Designing a minibinder against human Mucin-6

A lone tryptophan is the only aromatic residue in this loop-rich site on human Mucin-6 (MUC6), a gel-forming mucin of the stomach. Facing it is a three-helix minibinder of 89 residues. All structures and binding effects here are computed predictions, not experimental findings.

Target sequence: GHCSLEGGSFVTTFDARPYRFHGTCTYILLQSPQLPEDGALMAVYDKSGVSHSETSLVAVVYLSRQDKIVISQDEVVTNNGEAKWLPYKTRNITVFRQTSTHLQMATSFGLELVVQLRPIFQAYVTVGPQFRGQTRGLCGNFNGDTTDDFTTSMGIAEGTASLFVDSWRAGNCPAALERETDPCS

Starting binder: DTLREEAERLYDEARKLMEEAIRAFEAGNFEEAFRLAMEAGRLITEAIRLAAEAIKEGDTDPWTILLLRYAEWLAQIVEEFIERVAEEL

The predicted pose of the binder on its target:
Amino acid sequence: GHCSLEGGSFVTTFDARPYRFHGTCTYILLQSPQLPEDGALMAVYDKSGVSHSETSLVAVVYLSRQDKIVISQDEVVTNNGEAKWLPYKTRNITVFRQTSTHLQMATSFGLELVVQLRPIFQAYVTVGPQFRGQTRGLCGNFNGDTTDDFTTSMGIAEGTASLFVDSWRAGNCPAALERETDPCS
Amino acid sequence: DTLREEAERLYDEARKLMEEAIRAFEAGNFEEAFRLAMEAGRLITEAIRLAAEAIKEGDTDPWTILLLRYAEWLAQIVEEFIERVAEEL
């Protein structure tokens, strides 16, 4: 299964459903019981500087109980906040420079991430067949059916990308807005 | 003992109970599978409540949000399993 994050906040799901969104948040791309230690792949988007509504990918994060690996557009790789020399290896994960413009995160659990650093910061996610029907997030559910790829974190299939994407927020933006929707009691 | 830590503990316990429930179901012990799944459901419902409350109280750690998303997904699995087991009773 292949999921891509390309310029201008374009996403293509594991079931080949394309969509675009505008957001300045961290989002869950992929969660699955096939990822060890309750892992997830996340994407960070920020303003592109072209127009008020345009956003672009600025980092990809792999988060689990043990690791927080960040690959950012400044070409620095960190784990749990500490910068790492490449190649960087844990028990299950290797991050290395594939070419002068691409980094790769290879894993023993069937997840592969390729990050294009230049000319535009983009990401390509590949998962093995064991992930079929076992994923949630911005990359969809990998069930061979595009009609339910916009399934929210509550399990509801939506017809629009915006509601779907908003439900997968994680981190330092909509969380503040969500707190503001709570009554000031 | 933060709200996040308690939610995590309950989520982990619920996962273990579901593993046991599935094993019981596969062995044909449907009453035991049902009991274990019902207990997992209670624990996961409380885990969801605590994680959501932690977020409302200002926990901005991405792990807390991820935990909530995994707990919600497990709750859905537990509900479907309970319905499946009930058909065998």

The binder's third helix lies across the site, resting its Arg69 against the target's Trp168, while the first helix meets the target's Asp38 and Arg65. Each candidate is made from the best design so far, called the parent, and compared with it.

Candidate 1. Glutamate 8, which forms a salt bridge from the first helix to target Arg65, changes to glutamine. Predicted binding is on par with that of the parent, which is retained. Gln8 still lies against Arg65, suggesting that this charge pair contributes little.

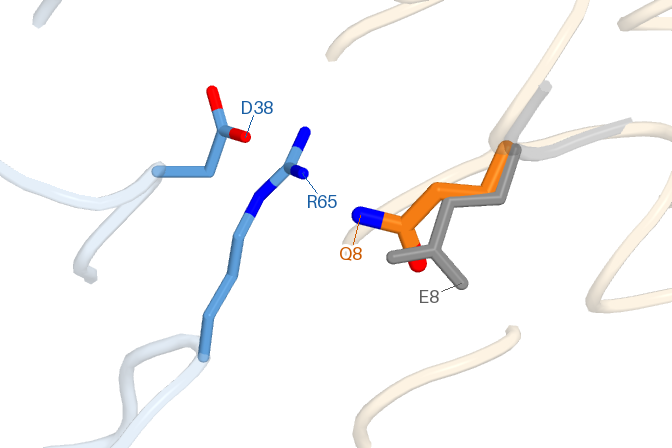
Glutamate 8 (gray) to glutamine (orange), with target Asp38 and Arg65 in blue. The close-ups each come from a single predicted structure, whose polar contacts are dashed; the description keeps to bonds found in a majority of the models.

Candidate 2. Threonine 64 changes to isoleucine and glutamine 76 to glutamate, both in the third helix. Thr64 has no stable target contact, while Gln76 hydrogen-bonds to target Arg136. The computed outcome is a wash, and neither mutation is kept. Glu76 forms a salt bridge with Arg136, and Ile64 finds no partner. The cost of desolvating the charges may offset their attraction here.

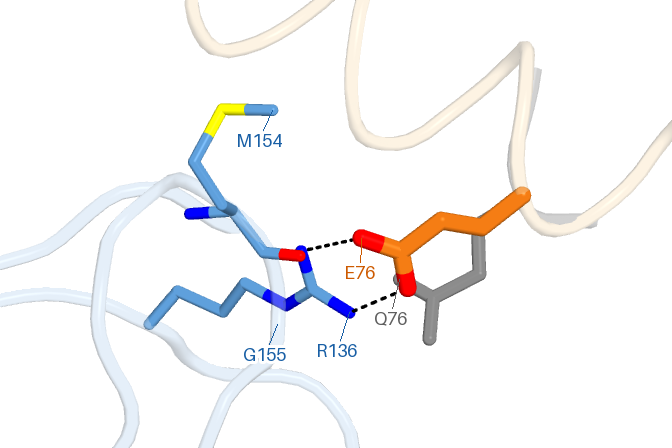
Glutamine 76 to glutamate, with target Arg136, Met154 and Gly155.

Candidate 3. Leucine 67, outside the interface, changes to phenylalanine, and glutamine 76, the partner of target Arg136, again to glutamate. The pair is expected to leave affinity intact, so the parent stays. The salt bridge reappears, but Phe67 makes no lasting contact, so its larger ring seems to add no useful packing.

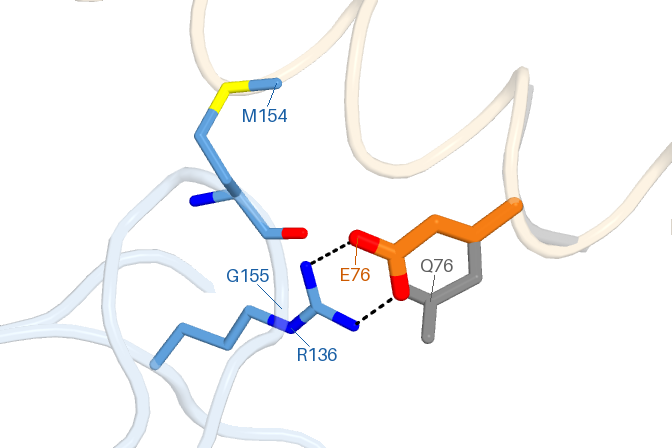
Glutamine 76 to glutamate, beside target Arg136, Met154 and Gly155.

Candidate 4. Threonine 64, which lacks a target partner, changes to valine, and glutamine 76, bonded to target Arg136, to glutamate. Modelled affinity stands below that of the parent, and both are dropped. Glu76 again pairs with Arg136, while Val64 stays out of the interface. Only valine in place of isoleucine separates this from candidate 2, which points to position 64, though the contacts do not explain the loss.

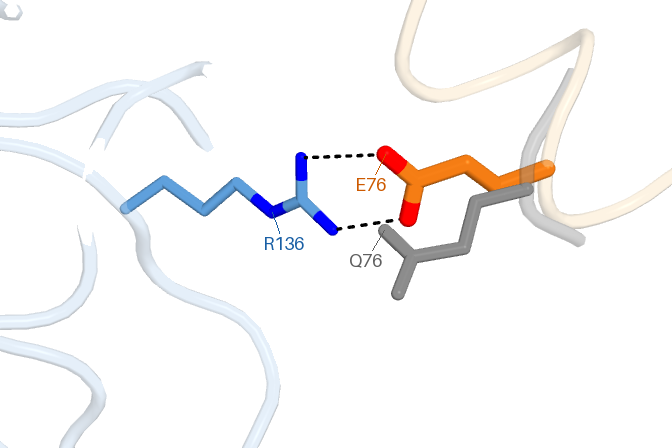
Glutamine 76 to glutamate, with target Arg136.

Candidate 5. In the third helix, isoleucine 65 changes to tyrosine and alanine 86 to lysine. Ile65 rests on target Ala170, while Ala86 has no partner. This variant shows far better predicted binding and becomes the parent. Tyr65 covers target Ala170 and Gly171 and hydrogen-bonds to the backbone of Asn172, whereas Lys86 makes no stable contact. A broad ring plausibly suits a loop whose small residues leave the backbone accessible, although the two mutations are not tested separately.

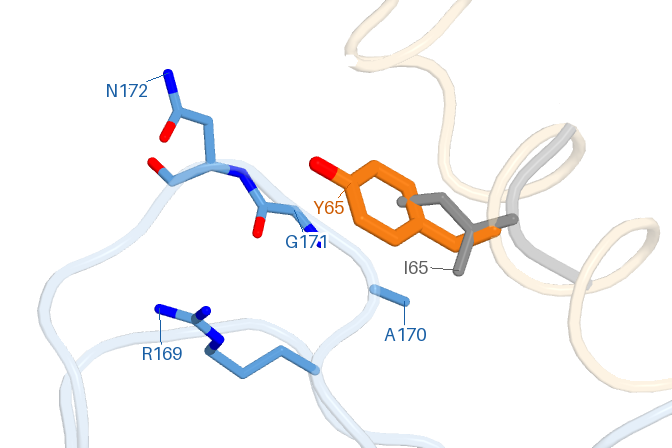
Isoleucine 65 to tyrosine, with target Arg169, Ala170, Gly171 and Asn172.

Candidate 6. Aspartate 12 changes to glutamate, tyrosine 70 to leucine and glutamate 72 to methionine. Asp12 pairs with target Arg65 near the like-charged Asp38, and Glu72 touches target Met154. Tyr70 lies against target Gln31, Ser32 and Asp38 and hydrogen-bonds to the backbones of Ser32 and Gly39. Predicted binding is far worse than that of the parent, and the candidate is discarded. The binder can no longer be placed reliably, so its new contacts are unknown. Leucine cannot replace tyrosine's hydrogen bonds, a plausible cause, but any of the three mutations may contribute.

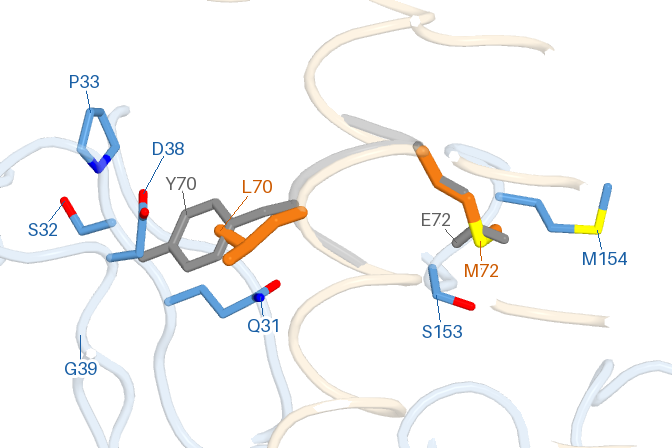
Tyrosine 70 to leucine and glutamate 72 to methionine, with target residues including Gln31, Ser32, Asp38, Gly39 and Met154.

Candidate 7. Aspartate 12, salt-bridged to target Arg65, changes to asparagine, and threonine 45, off the interface in the second helix, to lysine. Against the parent, the computed outcome is a loss, so neither is kept. Asn12 offers Arg65 only a hydrogen bond, and binder Gln76 loses its bond to target Arg136. The charge pair may be worth more than relief from repulsion by target Asp38, though Lys45 could share the blame.

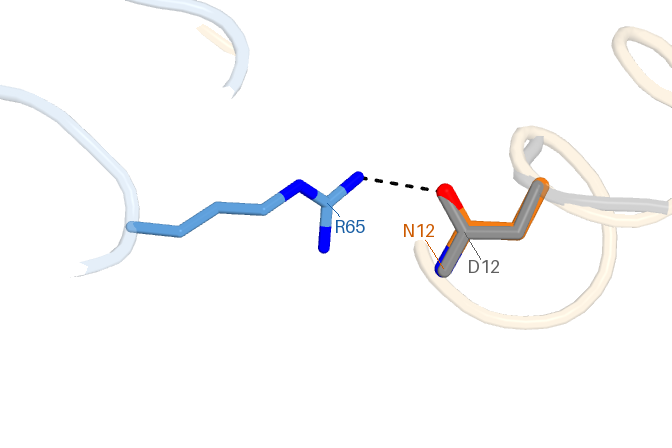
Aspartate 12 to asparagine, with target Arg65.

Candidate 8. Tyrosine 65 reverts to isoleucine, lysine 86 reverts to alanine, and glutamine 76 changes to aspartate. Tyr65 spans the target loop from Ala170 to Asn172, Gln76 bonds to target Arg136, and Lys86 has no partner. These mutations are expected to lower affinity sharply, and the parent stands. Ile65 touches Ala170 and Gly171 without the backbone bond, Asp76 pairs with Arg136, and binder Arg15 loses its salt bridge to target Asp38. Undoing candidate 5 probably explains much of the fall.

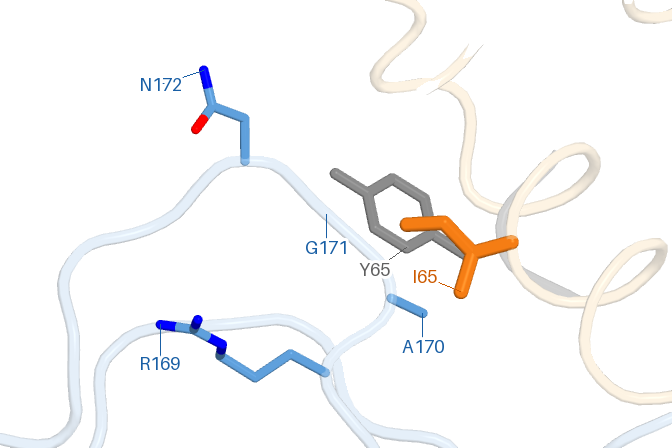
Tyrosine 65 to isoleucine, with target Arg169, Ala170, Gly171 and Asn172.

Candidate 9. Isoleucine 22 changes to arginine in the first helix, alanine 52 to glutamate in the second, and threonine 60 to glutamate in the following loop. None of the old residues holds a target contact. Predicted affinity stands level with that of the parent, which is retained. Glu60 only grazes target Asn172, and the other two remain uninvolved. Binder Tyr65 gains a hydrogen bond to Asn172 while binder Tyr11 loses one to target Asp38, changes that may cancel.

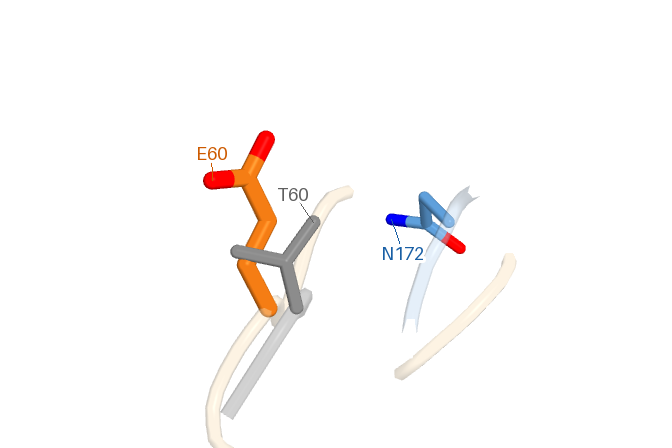
Threonine 60 to glutamate, with target Asn172.

Candidate 10. Methionine 38, off the interface in the binder's second helix, changes to lysine, and tyrosine 65, which covers target Ala170 and Gly171 and bonds to Asn172, to phenylalanine. The variant shows essentially unchanged computed binding and is not adopted. Phe65 keeps the packing without the hydrogen bond, suggesting that the ring matters more than the hydroxyl.

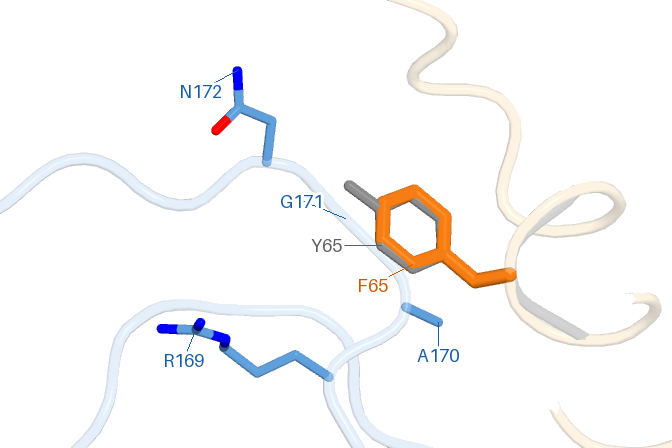
Tyrosine 65 to phenylalanine, with target Arg169, Ala170, Gly171 and Asn172.

Candidate 11. Threonine 60, without a stable partner, and glutamine 76, bonded to target Arg136, both change to glutamate. Predicted binding is better than that of the parent, and both are carried forward. Glu60 rests against target Asn172, and Glu76 forms its salt bridge with Arg136. Each has appeared before without a gain, so the benefit may depend on their combination or on the surrounding sequence.

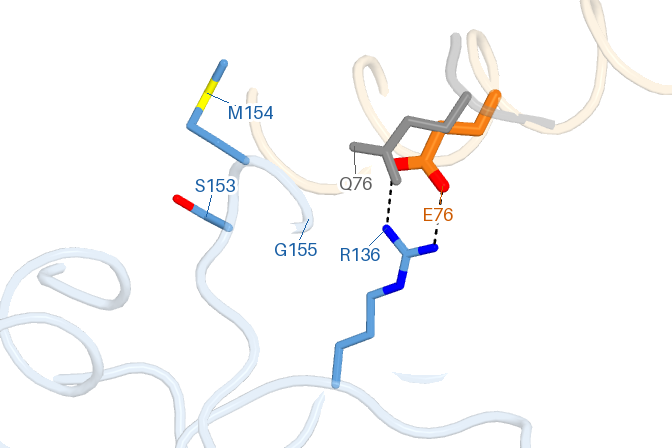
Glutamine 76 to glutamate, with target Arg136, Ser153, Met154 and Gly155.

Candidate 12. Leucine 50 in the second helix and lysine 86 in the third, neither engaging the target, both change to glutamate. The modelled outcome is a slight loss, and the parent stays. Neither glutamate finds a target partner, and binder Arg69 gains a hydrogen bond to target Ser153, so the contacts leave the dip unexplained.

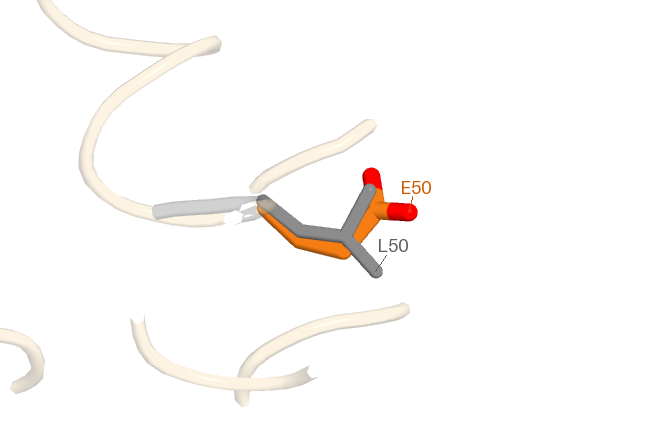
Leucine 50 to glutamate, with no target residue near enough to draw.

Candidate 13. Tyrosine 11 changes to phenylalanine, glutamate 60 to aspartate and lysine 86 to glutamate. Tyr11 hydrogen-bonds to target Asp38, Glu60 touches target Asn172, and Lys86 has no partner. The set is expected to leave affinity about the same and is not kept. Phe11 merely brushes target Asp38 and Arg65, Asp60 skims the target loop from Ala170 to Asn172, and Glu86 stays uninvolved. The hydroxyl at position 11 appears dispensable.

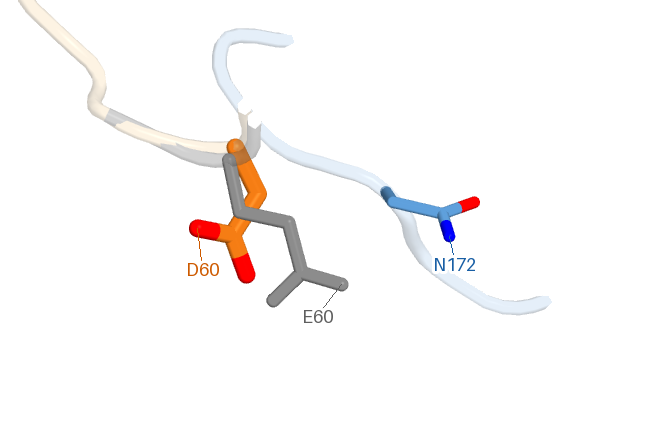
Glutamate 60 to aspartate, with target Asn172.

Candidate 14. Tyrosine 11, bonded to target Asp38, changes to phenylalanine; leucine 50, off the interface, to glutamate; and glutamate 60, against target Asn172, to aspartate. Predicted affinity stands slightly above that of the parent, and all three are adopted. Phe11 and Asp60 make the same faint contacts as in candidate 13, and Glu50 has no stable partner, so the interface offers no clear reason for the small gain.

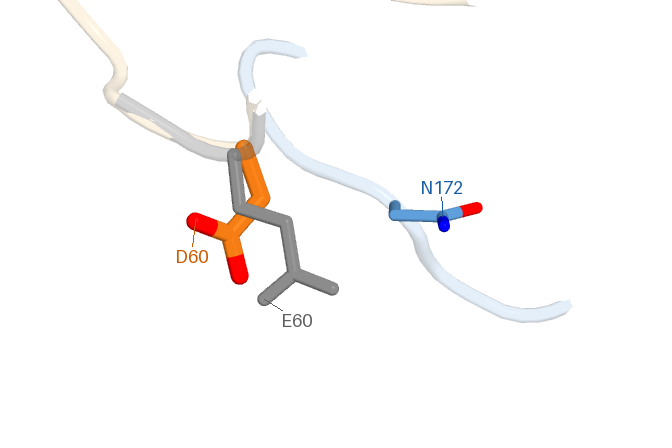
Glutamate 60 to aspartate, beside target Asn172.

Candidate 14 is the best design overall, with a confidently modelled interface and far better predicted binding than the start. It carries tyrosine 11 to phenylalanine, leucine 50 to glutamate, threonine 60 to aspartate, isoleucine 65 to tyrosine, glutamine 76 to glutamate and alanine 86 to lysine.

Final binder: DTLREEAERLFDEARKLMEEAIRAFEAGNFEEAFRLAMEAGRLITEAIREAAEAIKEGDDDPWTYLLLRYAEWLAEIVEEFIERVKEEL

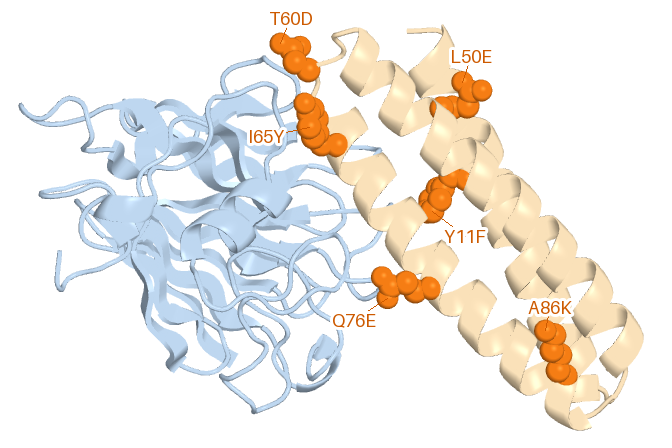
The final complex, with the target pale blue, the binder pale orange and side chains that differ from the start as orange spheres.

For this target, the predictions favor an interface carried by an aromatic-rich third helix. Binder position 65 appears to want a ring, tyrosine or phenylalanine, over target Ala170 and Gly171. In the final model, Tyr65 also reaches target Arg169 and bonds to the Gly171 backbone. Binder Tyr70 is worth preserving for its packing and its bonds to the backbones of target Ser32 and Gly39. The binder's Pro62, Trp63, Leu66, Arg69 and Trp73 supply the remaining packing, including that against target Met42, Leu63, Trp168 and Pro33, although no candidate tests them.

Around this core, the predictions favor acids facing the target's arginines: aspartate at binder position 12 for Arg65 and, in the setting of Tyr65 and an acidic residue 60, glutamate at 76 for Arg136. Binder positions 8 and 11 tolerate conservative changes. The mutations to avoid, judging from candidates that each change several residues, are those that make position 65 or 70 aliphatic or remove the charge at 12.